# Designing an antibody Fv against a winged helix-turn-helix regulator

Our target is a winged helix-turn-helix transcriptional regulator from unclassified Leptolyngbyaceae, possibly just one domain of the protein.

Target sequence: MDVLYLSTQQGQQTRDRILAAIAGEMTRDEIAVAAGLTYEQVRRQTNTLVNEGLLISRRQGNQRYYSTKSSNFKSVVSA

Starting heavy chain (HC) and light chain (LC), each numbered sequentially: VH: QVQLQQSGPGLVKPSQTLSLTCAISGDSITSSGIAWNWIRQSPSRGLEWLGRIAYRGEWYNDYALSVKSRITINPDTSKNQFSLQLNSVTPEDTAVYYCARASDLVHFAFEIWGQGTLVTVSS VL: DIQMTQSPSSLSASVGDRVTITCRASQTIYVFLAWYQQKPGKAPKLLIYAAIKLQSGVPSRFSGSGSGTDFTLTISSLQPEDFATYYCQQHVSGLTFGQGTKVEIK

The predicted pose of the binder on its target:
């Protein structure tokens, strides 16, 4: 069960490996290589992490890129 | 090789404005995925992050709550530099001030630091 | 702000010792933690980011572990150049540093 796996110690370790592996913006395939995980593990975890607000995703063309949610910058007031 | 060179006066009188500049070589201040930071260090408060700016088509800033009412960080893209202004200083602002480069490739950790500038706030 | 508490505040060790420094966050910071080394009169130097990732050019005797609220920096075999002060730093909410751990020669 995906929910049970994500709540176990193994699921938490997989989450942490994904979060640590992301550098800048990455596709799921790039994350899978960097974290040493299967595409399906990355797919499930990135879905959960976006829903929890820890990752941001954006689409460019036919690719989806993921980045860690860092502190948002406030905009500079334009003149 | 990216290097950060700081400049500015080391002595500032109470109630005046502390003003420092950080010159960037080997990188552009508008580089994607980079934040440009100011940090200070004093014996009483240790290391304190003060604020940062980043270019993402527009200039964005983020200031520490403790100094938000007094701080301004400005880019100067023509000189490839950024500045710190801290208004209404007191002796508690005495510290070594650092500028630092942070990249999203290292989770915005401070990967490159300037040499540091001791600023003493005293009558 | 998230409070970062380091333990111990200082320690004495000999060359060759295994050194362990801990950092505790007041709330979860997941893996969003960095470690820095600072020698007197110099700027801090990044050692570890993302709790476990070794920065380029940092010797492999340095390692990081932990996630959530409890984190550890380990120096597997202390070298003379490792006598310094070490700081942790989180970047989940604001950017706050621990108070430092001074590693001194015994």
């Amino acid at each position: 069960m995906d929910v049970l796996y994500l709540s176990t110690q193994q699921g938490q370790q997989t989450r942490d490996r994904i979060l640590a592996a992301i550098a800048g913006e990455m596709t799921r395939d790039e994350i899978a290589v960097a974290a040493g995980l299967t595409y399906e593990q990355v797919r499930r975890q990135t879905n959960t992490l976006v829903n929890e607000g820890l990752l941001i995703s954006r689409r460019q063309g036919n690719q989806r890129y993921y980045s860690t949610k860092s502190s948002n910058f406030k905009s500079v007031v334009s003149a | 090789q990216v290097q950060l060179q700081q400049s500015g006066p080391g002595l500032v009188k109470p109630s005046q404005t502390l003003s420092l500049t950080c010159a960037i070589s080997g990188d552009s201040i508008t580089s994607s995925g980079i934040a440009w930071n100011w940090i200070r260090q004093s014996p009483s408060r240790g290391l304190e992050w003060l604020g940062r700016i980043a270019y993402r088509g527009e200039w964005y800033n983020d200031y520490a709550l403790s100094v938000k009412s007094r701080i301004t960080i400005n880019p100067d893209t023509s000189k490839n530099q950024f500045s710190l202004q801290l208004n209404s200083v007191t002796p508690e602002d005495t510290a070594v001030y650092y500028c630092a480069r942070a990249s999203d490739l290292v989770h915005f950790a401070f990967e490159i630091w300037g040499q540091g500038t001791l600023v003493t706030v005293s009558s | 702000d998230i409070q970062m508490t380091q333990s111990p505040s200082s320690l004495s060790a000999s060359v060759g010792d295994r050194v362990t420094i801990t950092c505790r966050a007041s709330q979860t910071i997941y893996v969003f933690l960095a470690w820095y080394q600072q020698k007197p009169g110099k700027a801090p130097k990044l050692l570890i980011y993302a709790a476990i990732k070794l920065q380029s050019g940092v010797p492999s005797r340095f390692s990081g572990s932990g996630s959530g609220t409890d984190f550890t920096l380990t120096i597997s075999s202390l070298q003379p150049e490792d006598f310094a002060t070490y700081y942790c730093q989180q970047h989940v909410s604001g950017l706050t540093f621990g108070q430092g751990t001074k590693v001194e020669i015994k």

Every structure and binding effect we discuss is a computed prediction, and nothing has been measured.

## Round 1: HC Trp59Tyr

We begin with the starting design as our reference, the best design so far. HC Trp59, in CDR-H2, lies against target Val76, and their backbones share a hydrogen bond. We swap it for tyrosine, a smaller aromatic.

The swap is expected to make little difference. Tyr59 only grazes target Val76 and Val77, and the backbone bond is gone, which suggests that this particular contact contributes little. We keep the reference.

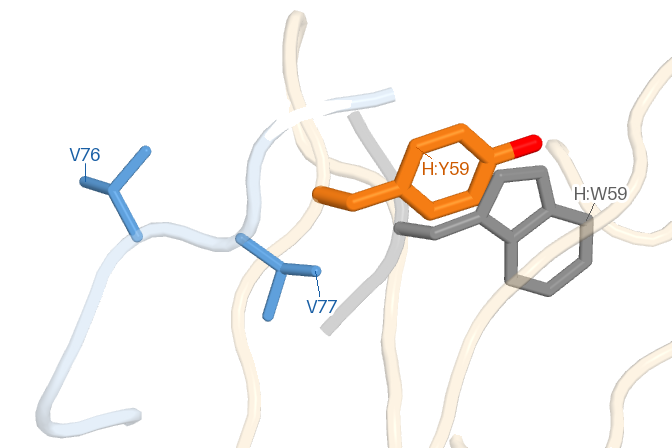
HC Trp59Tyr beside target Val76 and Val77, with the old side chain in gray, the new one in orange and target residues in blue. Only one of the repeated predictions is pictured each time, with dashes for its possible hydrogen bonds; the description keeps to bonds found in a majority of the models.

## Round 2: HC Arg52Val

In the same loop, HC Arg52 hydrogen-bonds to the backbone of target Ser71 and rests on target Phe73. Valine replaces this long, charged side chain with a short, nonpolar one.

Predicted binding stays about level, so the reference stands. Val52 still touches Phe73, although the hydrogen bond disappears and HC Asn61 no longer lies against target Val76. Arginine's charged tip seems dispensable here, perhaps because the nonpolar contact survives.

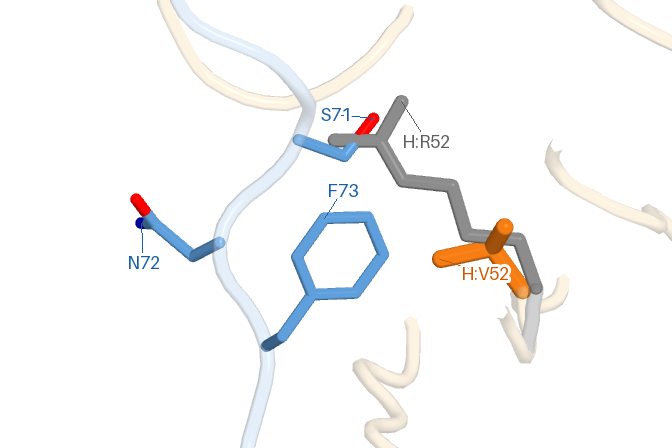
HC Arg52Val near target Ser71, Asn72 and Phe73, with the old binder laid onto the new pose.

## Round 3: HC His107Ile

Now we move to CDR-H3. HC His107 hydrogen-bonds to the backbone at target Leu19 and Ile22, where a helix gives way to a loop. We try isoleucine.

This swap is expected to hurt badly, and we set it aside. The variant cannot be placed on the target with confidence, so we must reason from the old contacts. The end of a helix exposes backbone carbonyls that need partners. Histidine can donate hydrogen bonds to such groups, whereas isoleucine's side chain would probably cover them without satisfying them.

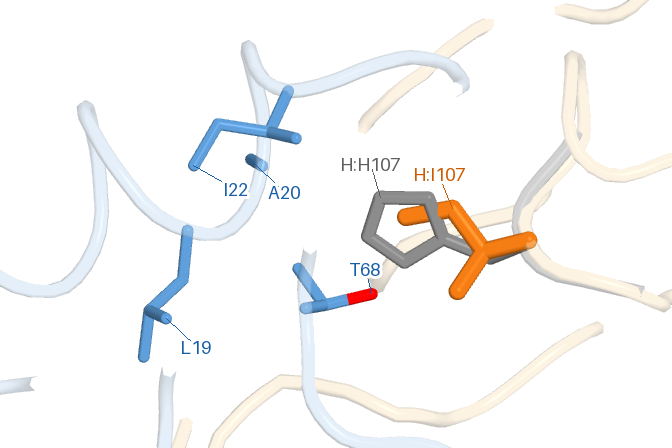
HC His107Ile laid onto the earlier design's pose, with target Leu19, Ala20, Ile22 and Thr68.

## Round 4: HC Leu105Gly

Nearby, HC Leu105 sits against target Ala23. Swapping it for glycine removes the side chain altogether.

Here the change is expected to hurt, and the reference stays. Gly105 hardly reaches Ala23. HC His107 gains a bond to the backbone of target Ala20, but HC Trp59 loses its packing with target Val76, and HC Tyr60 with target Phe73. Leucine probably supplies useful nonpolar cover, and glycine may also loosen the loop.

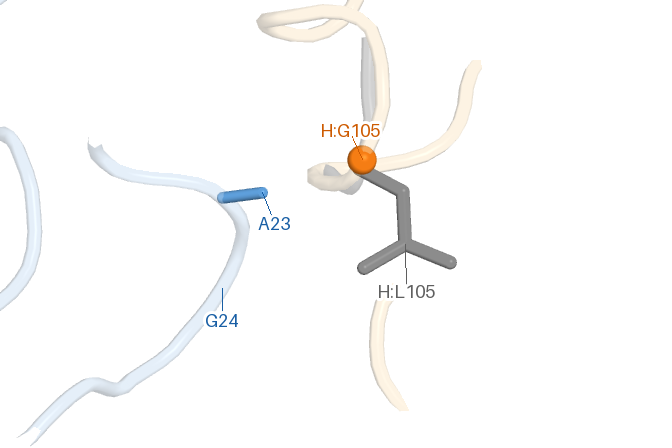
HC Leu105Gly next to target Ala23 and Gly24.

## Round 5: HC Asn61Asp + LC Phe32Tyr

HC Asn61, in CDR-H2, makes a backbone-to-backbone hydrogen bond with target Lys74 and touches target Val76. LC Phe32, in CDR-L1, lies on target Leu19 and Thr68. One swap adds a negative charge, the other a hydroxyl.

Together they are expected to hurt a great deal, and we keep neither. No reliable bound arrangement emerges. The hydroxyl might crowd a snug site, or the charge might disturb the backbone pairing, but we cannot separate the two effects.

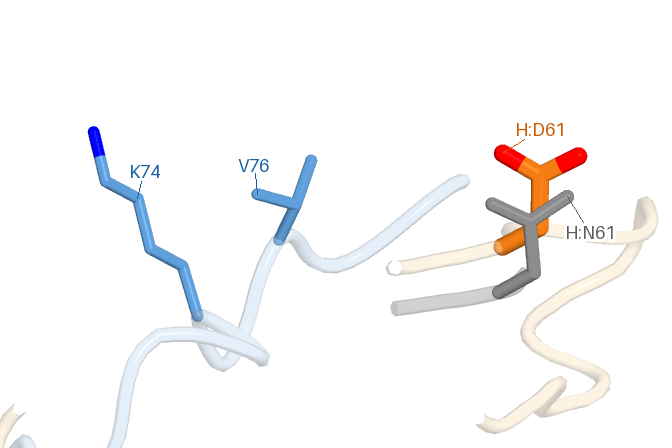
HC Asn61Asp with target Lys74 and Val76.

## Round 6: HC Asp104Asn + HC Leu105Arg

Back in CDR-H3, HC Asp104 rests against target Gly24, bonded backbone to backbone, while HC Leu105 covers target Ala23. These swaps remove a negative charge and introduce a positive one.

The pair is expected to hurt severely, so both are dropped. We have no trustworthy model of this complex. Arginine may be a poor partner for alanine's methyl group, and aspartate may help shape the loop, though either swap could be responsible.

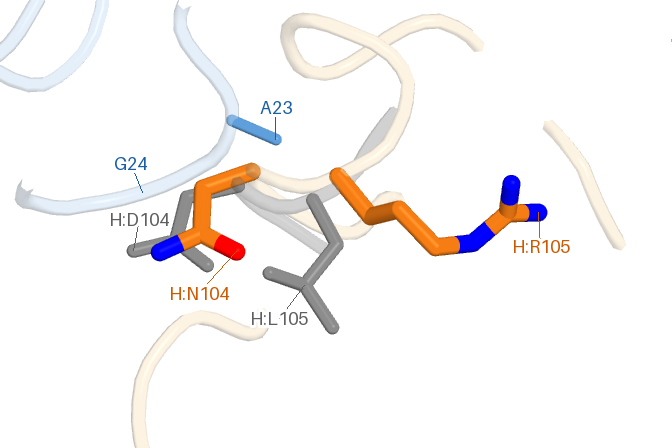
HC Asp104Asn + HC Leu105Arg beside target Ala23 and Gly24.

## Round 7: HC Arg56Lys + LC Leu95Ile

Next come two conservative swaps. Neither HC Arg56, in CDR-H2, nor LC Leu95, in CDR-L3, touches the target consistently.

This combination is expected to help, and it becomes our reference. The new residues make no steady contact at this stage either, so the contacts do not explain the gain. An indirect effect on loop shape is possible, and we cannot credit either swap individually.

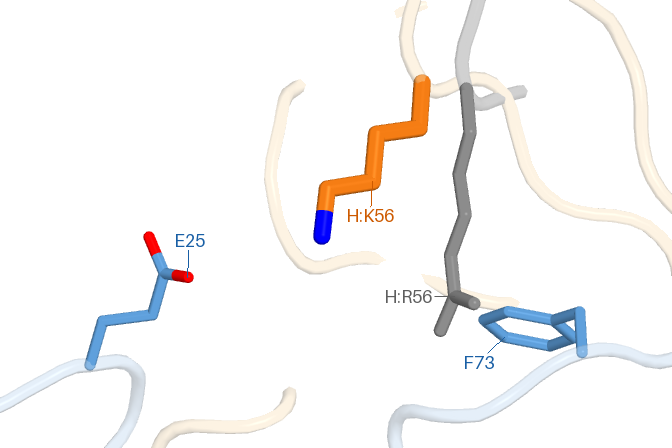
HC Arg56Lys shown with target Glu25 and Phe73.

## Round 8: LC Phe32Lys

We return to LC Phe32, which lies on target Leu19 and Thr68. This time it changes alone, to lysine.

The swap is expected to hurt greatly, and we keep phenylalanine. The variant's position on the target is too uncertain to read contacts from. Most likely, a flat, nonpolar ring suits this patch, while a flexible chain covers it poorly and brings a charge that is costly to bury.

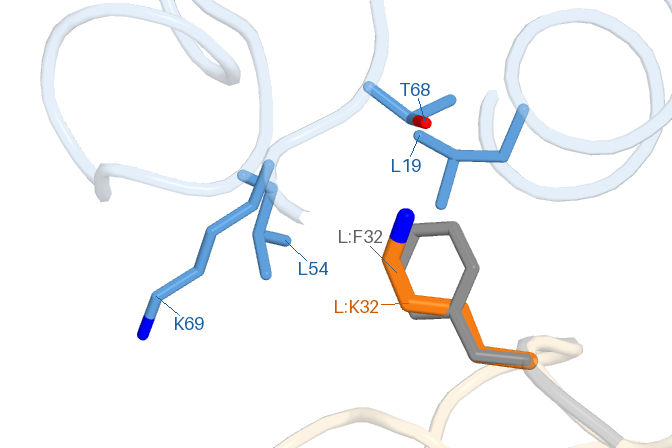
LC Phe32Lys laid onto the earlier design's pose, among target Leu19, Leu54, Thr68 and Lys69.

## Round 9: HC Ala54Tyr + LC Phe32Trp

What about larger side chains? HC Ala54, in CDR-H2, touches target Phe73 and becomes tyrosine. LC Phe32, on target Leu19 and Thr68, becomes tryptophan.

The added bulk is expected to hurt heavily, leaving the reference unchanged. Again we get no dependable complex, and crowding at either site could be the cause. Notice that every replacement of Phe32 has fared badly, although only lysine was tried alone.

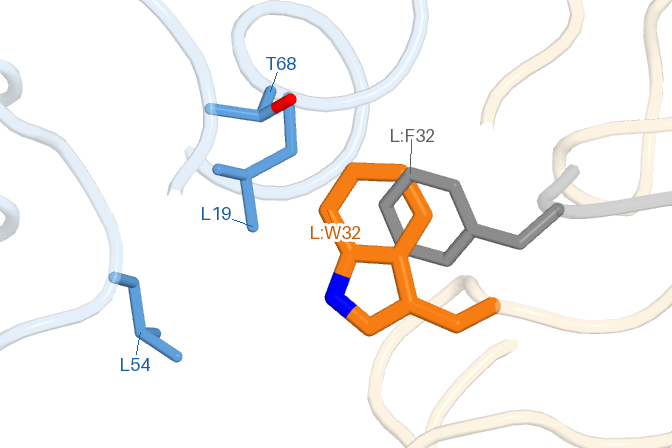
LC Phe32Trp with target Leu19, Leu54 and Thr68.

## Round 10: HC Leu105Gly + LC Ile52Val

We again remove the leucine covering target Ala23. Alongside that, we shorten LC Ile52, a CDR-L2 residue touching target Ala20.

These swaps are expected to hurt, and neither goes forward. Gly105 just brushes Ala23, and Val52 has no consistent contact. HC His107 again picks up the backbone of target Ala20, but HC Asp104 loses its bond to target Gly24, and LC Tyr30 its contact with target Arg15. Since the glycine swap was unfavorable alone, it may account for the decline, leaving valine's effect unclear.

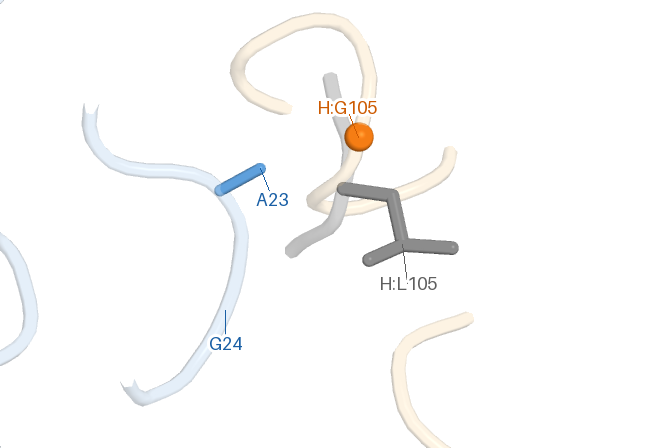
HC Leu105Gly alongside target Ala23 and Gly24.

## Round 11: LC Val92Leu

LC Val92, in CDR-L3, has no regular contact with the target. Leucine is a carbon longer and branches farther from the backbone.

We have a swap that is expected to help, and it joins the reference. The backbone of Leu92 now hydrogen-bonds to target Lys69, and neighboring LC His91 gains a bond to target Ser70. Leucine's side chain cannot make such bonds, so it probably acts by settling the loop where those groups can reach the target.

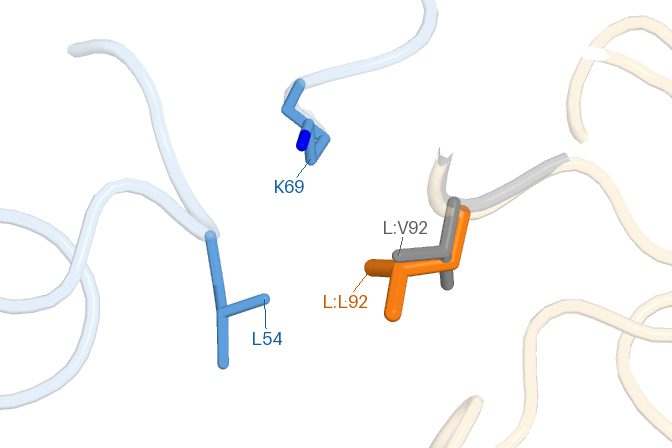
LC Val92Leu near target Leu54 and Lys69.

## Round 12: LC Tyr30Asp

In the reference, LC Tyr30 of CDR-L1 spreads across target Arg15, Leu19 and Leu54. Aspartate puts a small, negative side chain near that arginine.

It is expected to hurt substantially, so tyrosine stays. Asp30 does form a salt bridge with Arg15 and still touches Leu19, while LC Ile52 regains contact with target Ala20. But the contact with Leu54 is lost. An exposed salt bridge competes with water, and it apparently cannot replace a broad ring lying over nonpolar surface.

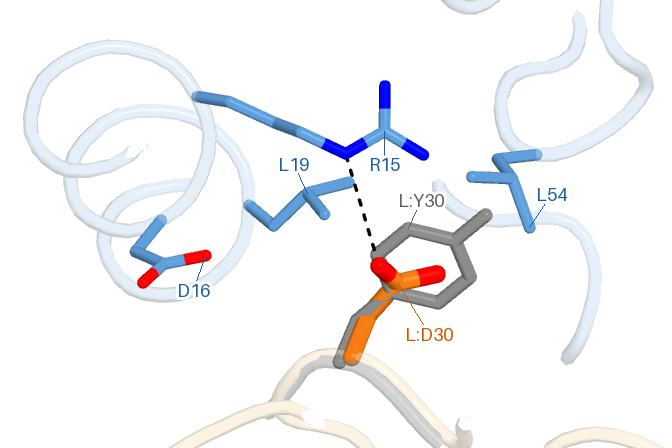
LC Tyr30Asp with target Arg15, Asp16, Leu19 and Leu54.

## Round 13: LC Ala50Val

LC Ala50, in CDR-L2, meets target Ala20 on the helix. Valine adds two methyl groups at this spot.

The larger residue is expected to hurt, and we retain alanine. Val50 still touches Ala20, and LC Lys53 trades its packing there for a bond to that residue's backbone. Meanwhile, HC His107 loses its bond to target Leu19, and LC Leu92 its bond to target Lys69. The extra volume probably nudges the partners out of alignment.

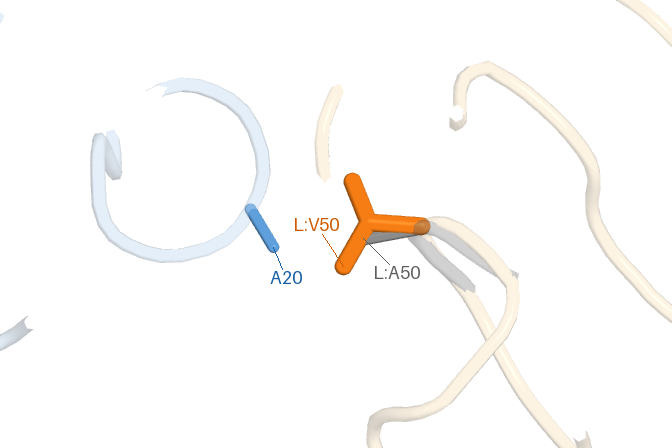
LC Ala50Val facing target Ala20.

## Round 14: HC Ile53Met

HC Ile53, in CDR-H2, makes only glancing contact with target Val77. We try methionine, also nonpolar but more flexible.

This is expected neither to help nor to hurt appreciably, so the reference holds. Met53 has no lasting contact with the target, and there was probably little to lose here.

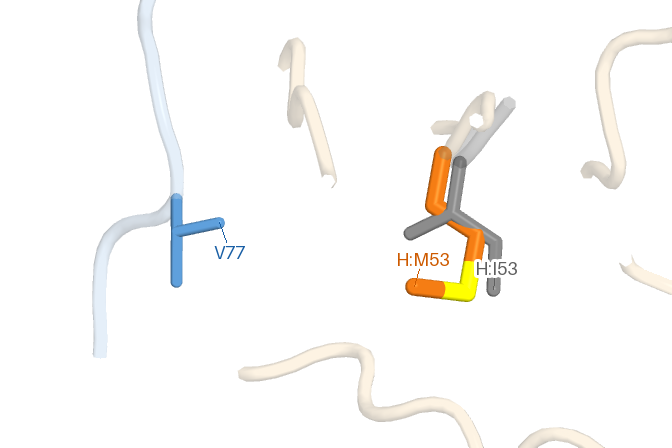
HC Ile53Met near target Val77.

## Round 15: HC Lys56His + HC His107Trp

In the current reference, HC Lys56 now bonds to the backbone of target Ser71 and lies against target Phe73. HC His107 still holds the backbone of target Leu19 and Ile22. We swap them for histidine and tryptophan, respectively.

The combination is expected to hurt sharply, and we discard it. No convincing bound structure is found. Tryptophan may be too large to reproduce histidine's bonding, which would agree with the isoleucine result, but losing lysine's reach could matter too.

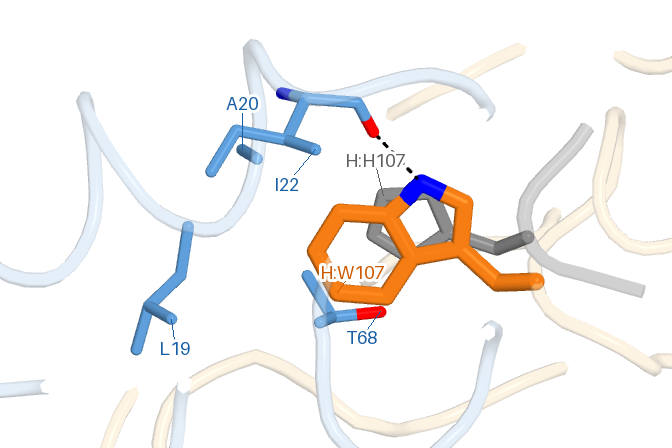
HC His107Trp with target Leu19, Ala20, Ile22 and Thr68.

## The resulting design

Our best design overall is the reference from round 11, carrying HC Arg56Lys + LC Val92Leu + LC Leu95Ile.

Its sequence: VH: QVQLQQSGPGLVKPSQTLSLTCAISGDSITSSGIAWNWIRQSPSRGLEWLGRIAYKGEWYNDYALSVKSRITINPDTSKNQFSLQLNSVTPEDTAVYYCARASDLVHFAFEIWGQGTLVTVSS VL: DIQMTQSPSSLSASVGDRVTITCRASQTIYVFLAWYQQKPGKAPKLLIYAAIKLQSGVPSRFSGSGSGTDFTLTISSLQPEDFATYYCQQHLSGITFGQGTKVEIK

It is predicted to bind far better than the start, with moderate confidence in the modelled interface. CDR-H2 has shifted along the target's tail, so the backbones of HC Trp59 and Asn61 now pair with target Val77 and Ser75.

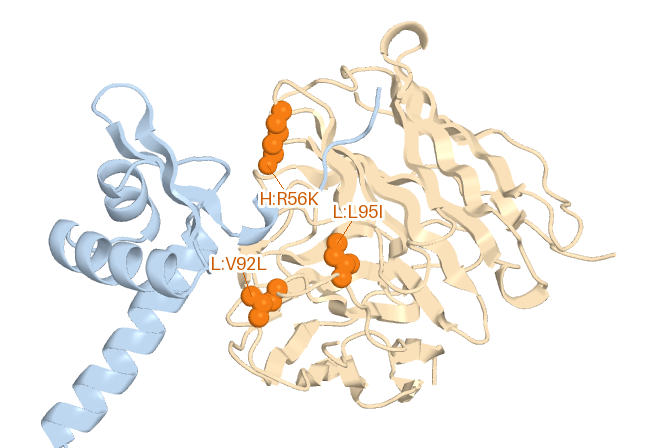
The whole final complex, with the target in pale blue, the binder in pale orange and side chains that differ from the start as orange spheres.

## What this target wants from a binder

The predictions favor a close fit around the target's helix at Leu19 and Ala20 and the loop that follows. That means a hydrogen-bonding histidine at HC 107, nonpolar rings at LC 30 and LC 32, specifically tyrosine and phenylalanine, a small alanine at LC 50, and leucine at HC 105 to cover target Ala23.

They also favor leucine at LC 92, with CDR-L3 bonding to target Lys69 and Ser70. Lysine at HC 56 and isoleucine at LC 95 are supported only as a pair. Target Phe73 is surrounded by heavy-chain side chains, and the swaps tried at HC 52, 53 and 59 in that region are tolerated without predicted gain.

The things to avoid, on these predictions, are charges in place of the CDR-L1 rings, even when a salt bridge forms, extra bulk against target Ala20, glycine opposite target Ala23, and a side chain at HC 107 that cannot bond to the target's backbone.